# Substitutions in a minibinder against a bacterial acetyltransferase

The target is a bacterial GNAT family acetyltransferase: MIDLHGQISFAFLKKSRFTGSYKGMRYLLQKQEREKEAPKEEPPAGEDPGEKQAPVTKTVLEAVIWPEPFNYEVTKADKKHGKDFPFCEDGLWEAVGWLNREFEAGHF

The starting design is a 91-residue minibinder: SKEERLEKRLEKQAEKIKKAKSSKEFIKNIEEYMRILHENKVKKISPVELEMKEYLEKSLKEMEKEPKKYPFEATDAVRNLIRMLKIIEQN

Predicted structure:
Amino acid sequence: MIDLHGQISFAFLKKSRFTGSYKGMRYLLQKQEREKEAPKEEPPAGEDPGEKQAPVTKTVLEAVIWPEPFNYEVTKADKKHGKDFPFCEDGLWEAVGWLNREFEAGHF
Amino acid sequence: SKEERLEKRLEKQAEKIKKAKSSKEFIKNIEEYMRILHENKVKKISPVELEMKEYLEKSLKEMEKEPKKYPFEATDAVRNLIRMLKIIEQN
């Protein structure tokens, strides 16, 4: 099984992505910013230049898996699937649990 | 001292990485280097670790030229240790 204790910490993921491979399944863990759905309460709908204002985002931990042999950048999007987790210590270990469940289910 | 013992341990581990005879041994030795850094909460890069970072960067470039020769676990392990050392260097 994939066990990352002693190799990475949540502090590592604040500053860098982590990539790995396990028996034909490749995976990536990274900090990701997601756009929140709700629009700001006050923006007038008619101000189109205001659409360029930075949207409100949330930080998540993204986990992505795909089959070998290519890296994340080269692998086509339809071969990757992922899941978001809370960007915190517990979220990191939830993500590792998910990697192991996806591996055991063959979902790569 | 504690710092001297850590530096000696990291030098020893660096030699194990350089002398590894198989991909499994290489990966294991990379992962142990990361564990030593993590467990000891290393915050500043020493000349020993800087030399190792440079060695790994050169090794990664060569490994990426021959992707069918090296298992992805090995190149991922090298990338991850380089990233950890870069983070430490920036403190």

The target site comprises a loop from His5 to Ser9, helical Phe12 and Lys15, a stretch from Ser16 that becomes a strand at Phe18 to Ser21, and Arg26, Glu68 and Pro69. The binder's helix 2 faces the first loop, and its helix 4 covers the rest.

All structures and outcomes here are computed, and none rests on a binding measurement. Each variant carries substitutions in the binder and is compared with the working design, the best so far.

## 1. Glu73Asp/Met84Ile

With Glu73Asp/Met84Ile, predicted binding is weaker. Both positions lie in helix 4, where Glu73 rests against the target's Ser21 and Met84 against its Phe12. Aspartate shortens the first side chain and isoleucine branches the second. The variant has no reliable pose, and either change could be responsible.

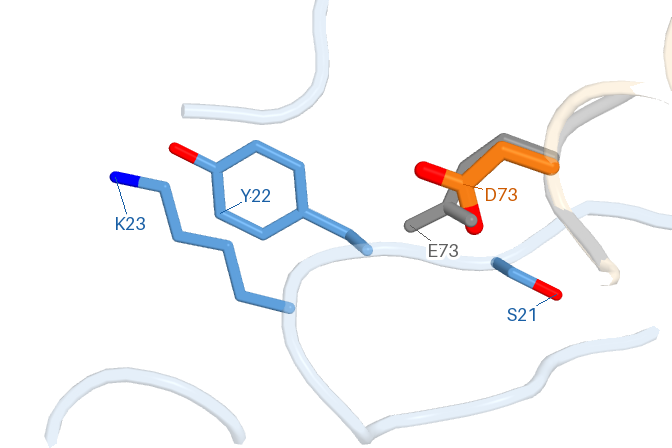
Glu73Asp near the target's Ser21, Tyr22 and Lys23, with the old side chain gray, the new one orange and target residues blue. Throughout, dashed lines are the polar contacts of just the one model drawn; the description keeps to bonds found in a majority of the models.

## 2. Asp76Ala

The Asp76Ala variant is expected to be a much weaker binder. From helix 4, Asp76 hydrogen-bonds to the target's Thr19 and Ser21, packs against Thr19 and Gly20, and forms a salt bridge with Arg26. A methyl group can supply neither the hydrogen bonds nor the charge, which probably explains why no dependable pose emerges.

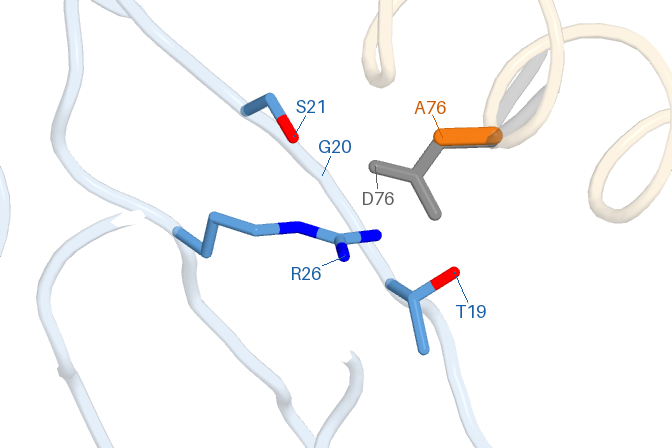
Asp76Ala laid onto the earlier pose, with the target's Thr19, Gly20, Ser21 and Arg26.

## 3. Arg83His

Arg83His weakens predicted binding. Arg83, in helix 4, lies against the target's Phe12, Ser16 and Arg17. Histidine should ease the charge repulsion with Arg17, yet the variant cannot be placed with confidence. Arginine's long reach may be worth more than its charge costs.

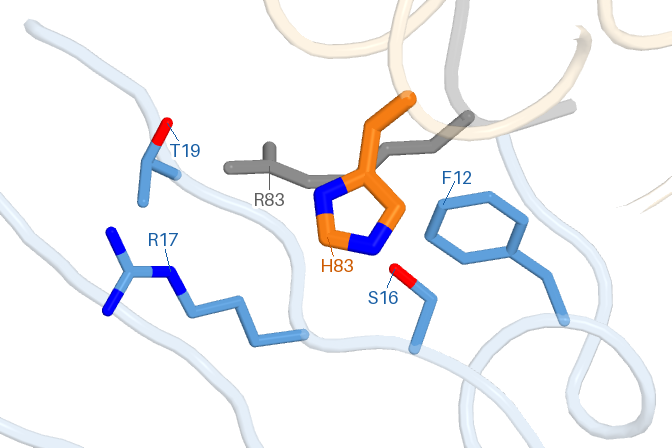
Arg83His with the target's Phe12, Ser16, Arg17 and Thr19.

## 4. Met34Ala

Predicted binding is far weaker with Met34Ala. Met34, in helix 2, only grazes the target's Gly6, Gln7 and Phe18, and the variant's pose is uncertain. Such light contacts hardly explain the loss, though alanine may leave too little bulk to support local packing.

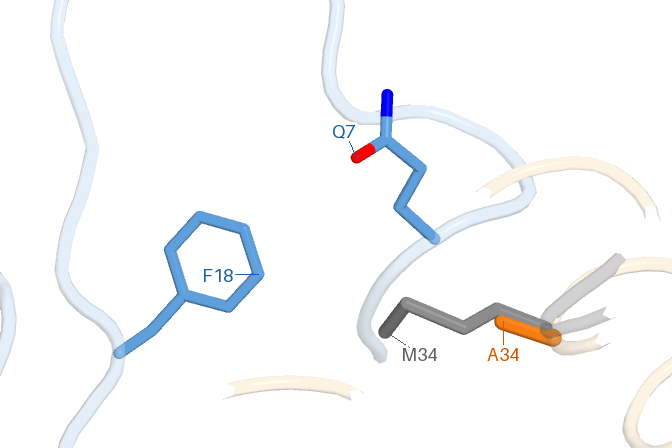
Met34Ala laid onto the earlier pose, beside the target's Gln7 and Phe18.

## 5. Lys28Arg

Lys28Arg gives much stronger predicted binding and becomes the working design. This helix 2 position keeps its positive charge, and neither side chain makes a lasting contact with the target. The contacts therefore leave the gain unexplained.

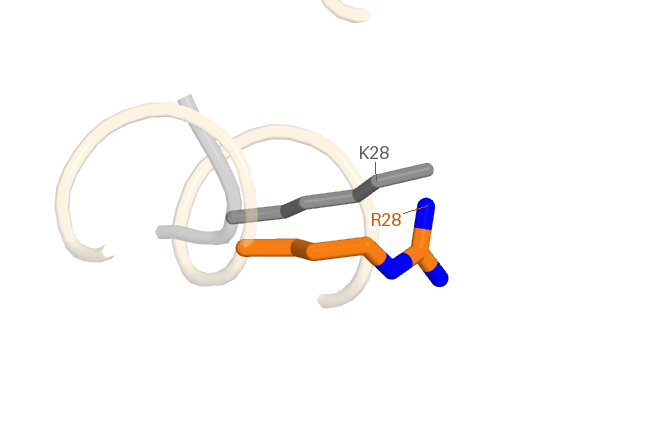
Lys28Arg, with no target residue near enough to draw.

## 6. Glu73Ala

The Glu73Ala variant is expected to be a stronger binder, and it is carried forward. In the design bearing Arg28, Glu73 packs against the target's Ser21 and Tyr22 and hydrogen-bonds to the Lys23 backbone, but it also approaches the negatively charged Glu68. Alanine merely brushes Ser21. Shedding repulsion and bulk apparently outweighs the lost contacts.

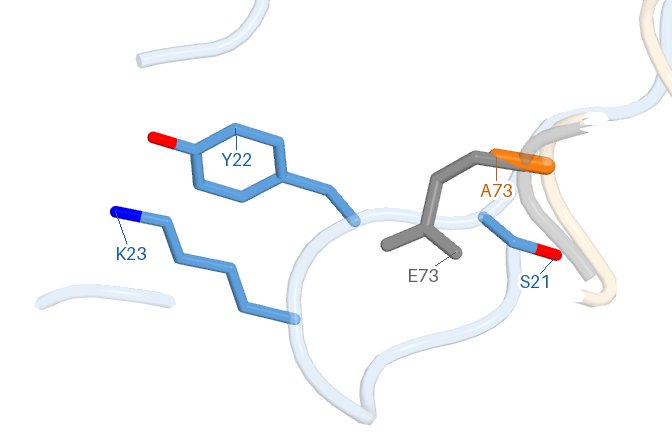
Glu73Ala beside the target's Ser21, Tyr22 and Lys23.

## 7. Phe72Ala

With Phe72Ala, predicted binding becomes much weaker. The Phe72 ring in helix 4 lies against the target's Arg26, Glu68 and Pro69, whereas alanine meets its Phe70 and Asn71. The binder's His38 gains contacts with the target's first loop, but Asp76 loses its packing on Gly20 and its hydrogen bond to the Ser21 backbone. The broad ring seems to keep helix 4 seated.

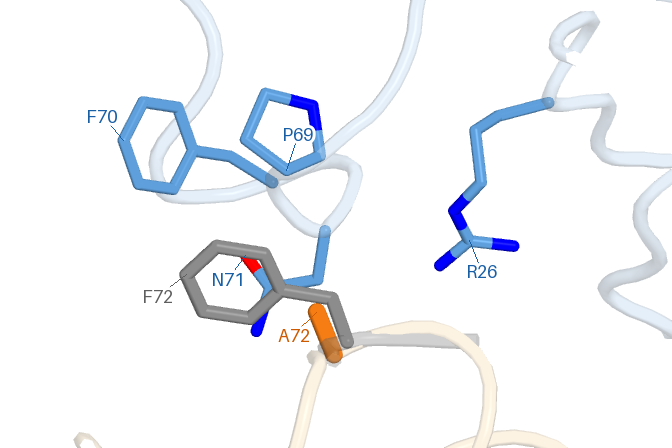
Phe72Ala with the old binder laid onto the new pose, showing the target's Arg26, Pro69, Phe70 and Asn71.

## 8. Ala73Leu

Ala73Leu is expected to be a far weaker binder. Where alanine just reaches the target's Ser21, leucine yields no trustworthy pose. Both are uncharged, so removing the original acid is evidently not enough. A bulky, branched hydrocarbon probably fits poorly beside this polar strand.

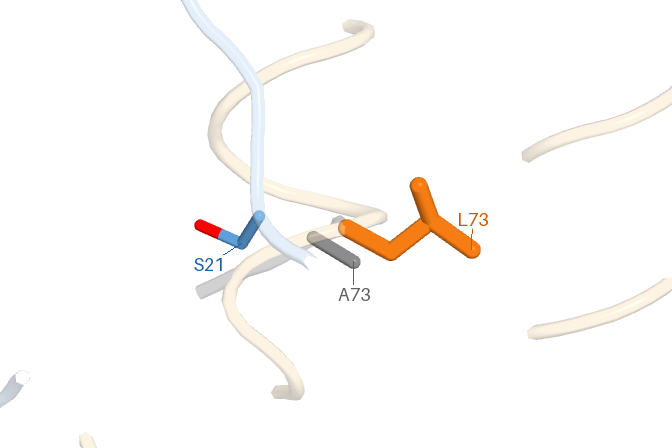
Ala73Leu next to the target's Ser21.

## 9. Asp76Asn

Asp76Asn makes predicted binding much weaker, leaving the pose unresolved. Asparagine is close to aspartate in shape, but it is neutral and replaces one acceptor oxygen with a donor group. It cannot form the salt bridge to the target's Arg26 and may match Thr19 and Ser21 less well. Together with the alanine result, this suggests a need for the carboxylate itself.

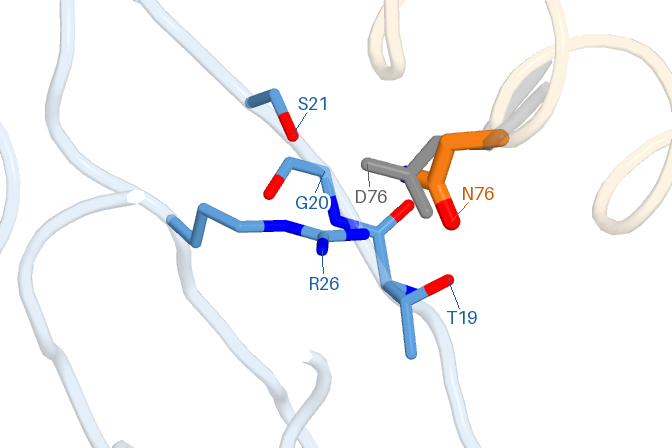
Asp76Asn laid onto the earlier pose, with the target's Thr19, Gly20, Ser21 and Arg26.

## 10. Met34Gln/Ala73Pro

For Met34Gln/Ala73Pro, predicted binding is far weaker. Gln34 exchanges methionine's packing against the target's Gln7 for a hydrogen bond to that residue's backbone, and Pro73 presses on the target's Ser21. These contacts do not explain the decline. Proline may distort helix 4, or glutamine may suit a formerly hydrophobic position poorly, but the effects cannot be separated.

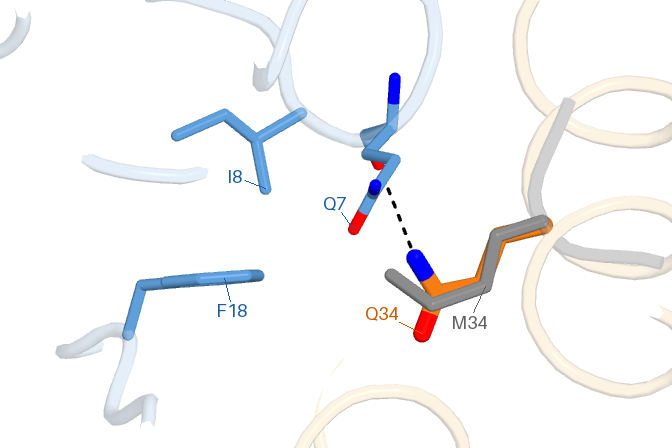
Met34Gln with the target's Gln7, Ile8 and Phe18.

## 11. His38Asn/Ile87Val

His38Asn/Ile87Val strengthens predicted binding, and both substitutions enter the working design. In helix 2, His38 only packs against the target's Gly6. Asn38 hydrogen-bonds to the Gly6 backbone and to Ser9 while resting on Gln7 and Ile8, and the binder's Arg35 gains contact with Gly6. In helix 4, Val87 retains isoleucine's contacts with the target's Phe12 and Lys15. A compact amide suits an exposed loop backbone, although neither substitution is tested alone.

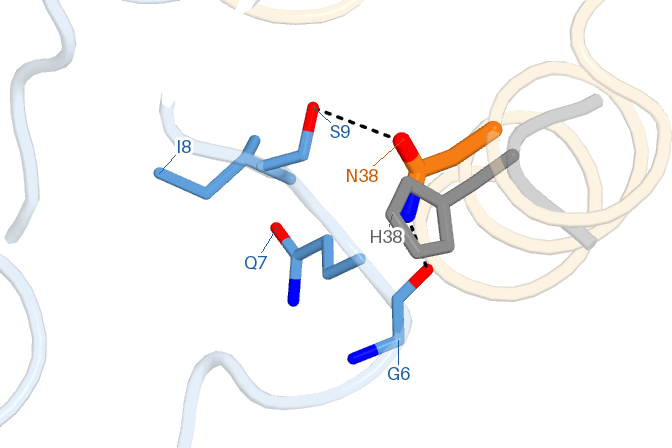
His38Asn against the target's Gly6, Gln7, Ile8 and Ser9.

## 12. Met34Val

Met34Val leaves predicted binding essentially unchanged, so methionine stays. Both side chains pack against the target's Gln7. The backbone of the binder's Glu31 gains a hydrogen bond to Gln7, while Arg35 loses touch with the target's Gly6. Valine may supply the hydrophobic bulk that alanine lacks, though the two are tested in different backgrounds.

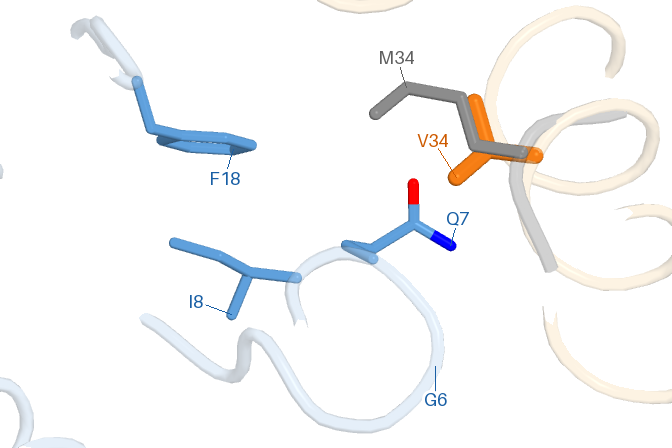
Met34Val with the target's Gly6, Gln7, Ile8 and Phe18.

## 13. Glu39Met

The Glu39Met variant is expected to bind about as well as the working design and is not adopted. Glu39, in helix 2, skims the target's Gly6, and methionine sits more closely against it. Glycine offers little surface to bury, which may be why the added contact brings no clear benefit.

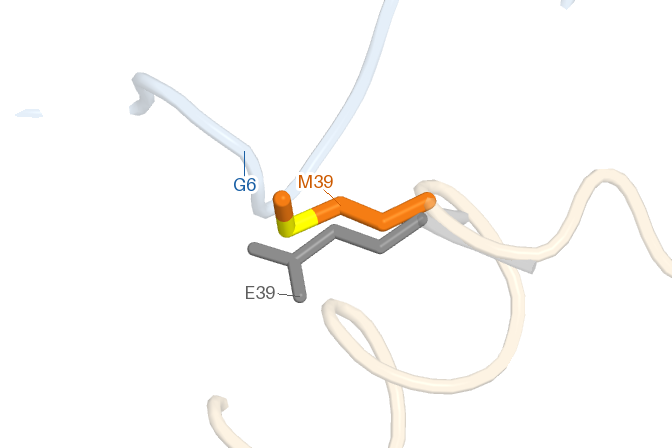
Glu39Met beside the target's Gly6.

## 14. Val87Pro

Predicted binding is weaker with Val87Pro. Valine packs against the target's Phe12 and Lys15, whereas proline keeps no stable contact, and the binder's Asn91 loses its hydrogen bond to Lys15. New hydrogen bonds from the backbones of the binder's Arg35 and Met84, to the target's Gly6 and Lys15 respectively, do not compensate. Proline lacks a backbone NH and may also disturb the end of helix 4.

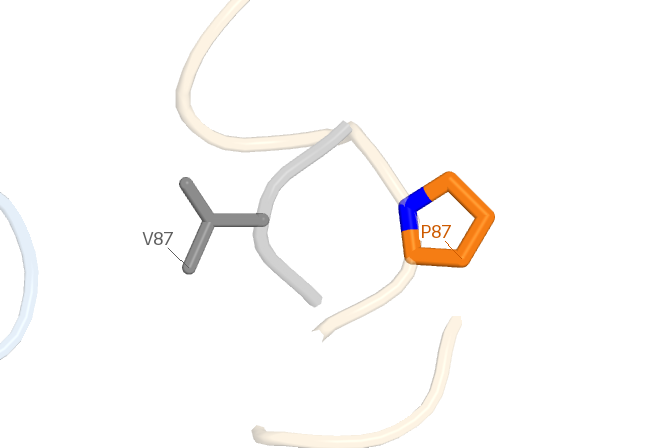
Val87Pro with the old binder laid onto the new pose and no target residue near enough to draw.

## 15. Ala73Val/Asp76Asn

Ala73Val/Asp76Asn is expected to be a much weaker binder, and its placement is uncertain. Valine adds bulk beside the target's Ser21, while asparagine removes the charge that pairs with Arg26. Asp76Asn alone already causes a large predicted loss, so valine's contribution is unknown.

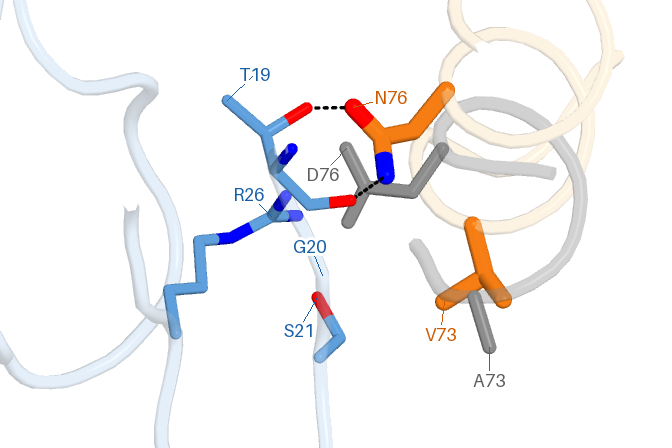
Asp76Asn and Ala73Val near the target's Thr19, Gly20, Ser21 and Arg26.

## 16. Asn38Arg/Asp76Asn

With Asn38Arg/Asp76Asn, predicted binding is far weaker, and no convincing pose is found. A long cation replaces the small amide bonded to the target's Gly6 and Ser9, and the carboxylate facing Arg26 is again removed. The latter change could suffice, so arginine cannot be judged separately.

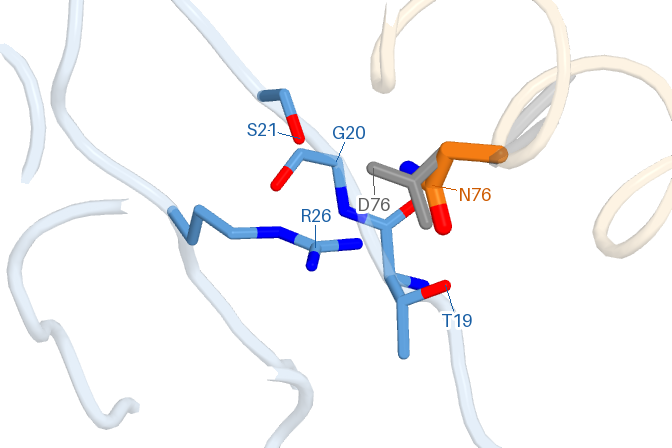
Asp76Asn laid onto the earlier pose, facing the target's Thr19, Gly20, Ser21 and Arg26.

## The final design

The best design, from variant 11, carries Lys28Arg/His38Asn/Glu73Ala/Ile87Val. Its interface is modelled with confidence, and its predicted binding is much stronger than that of the starting design.

Its sequence is: SKEERLEKRLEKQAEKIKKAKSSKEFIRNIEEYMRILNENKVKKISPVELEMKEYLEKSLKEMEKEPKKYPFAATDAVRNLIRMLKVIEQN

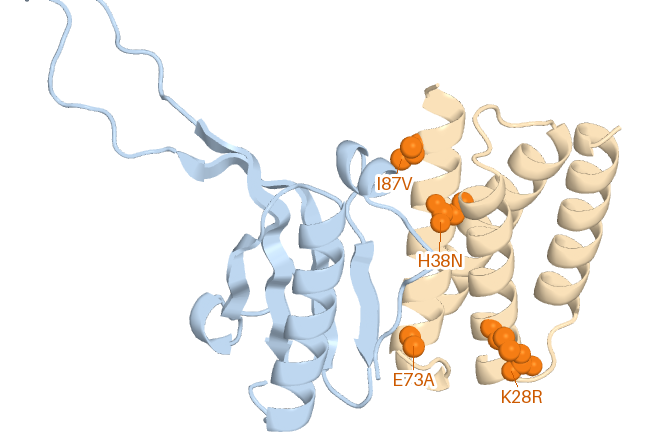
The final complex, with the target pale blue, the binder pale orange and side chains that differ from the start as orange spheres.

## What the target asks of a binder

On helix 4, the predictions favor aspartate at position 76, bridging the target's Thr19, Ser21 and Arg26, and a broad ring at 72 against Arg26, Glu68 and Pro69. They favor a small neutral alanine at 73 and arginine over histidine at 83. Hydrophobic Met84 and Val87 cover the target's Phe12, and Asn80, never varied, hydrogen-bonds to its Thr19 backbone.

On helix 2, they favor methionine or valine at 34 and, for reasons the contacts do not reveal, arginine at 28. Asparagine at 38 fits the target's Gly6 to Ser9 loop, though its predicted benefit is seen only together with Val87.

The predictions argue against neutralizing Asp76, trimming Phe72 or Met34 to alanine, and placing leucine at 73 or proline at 87.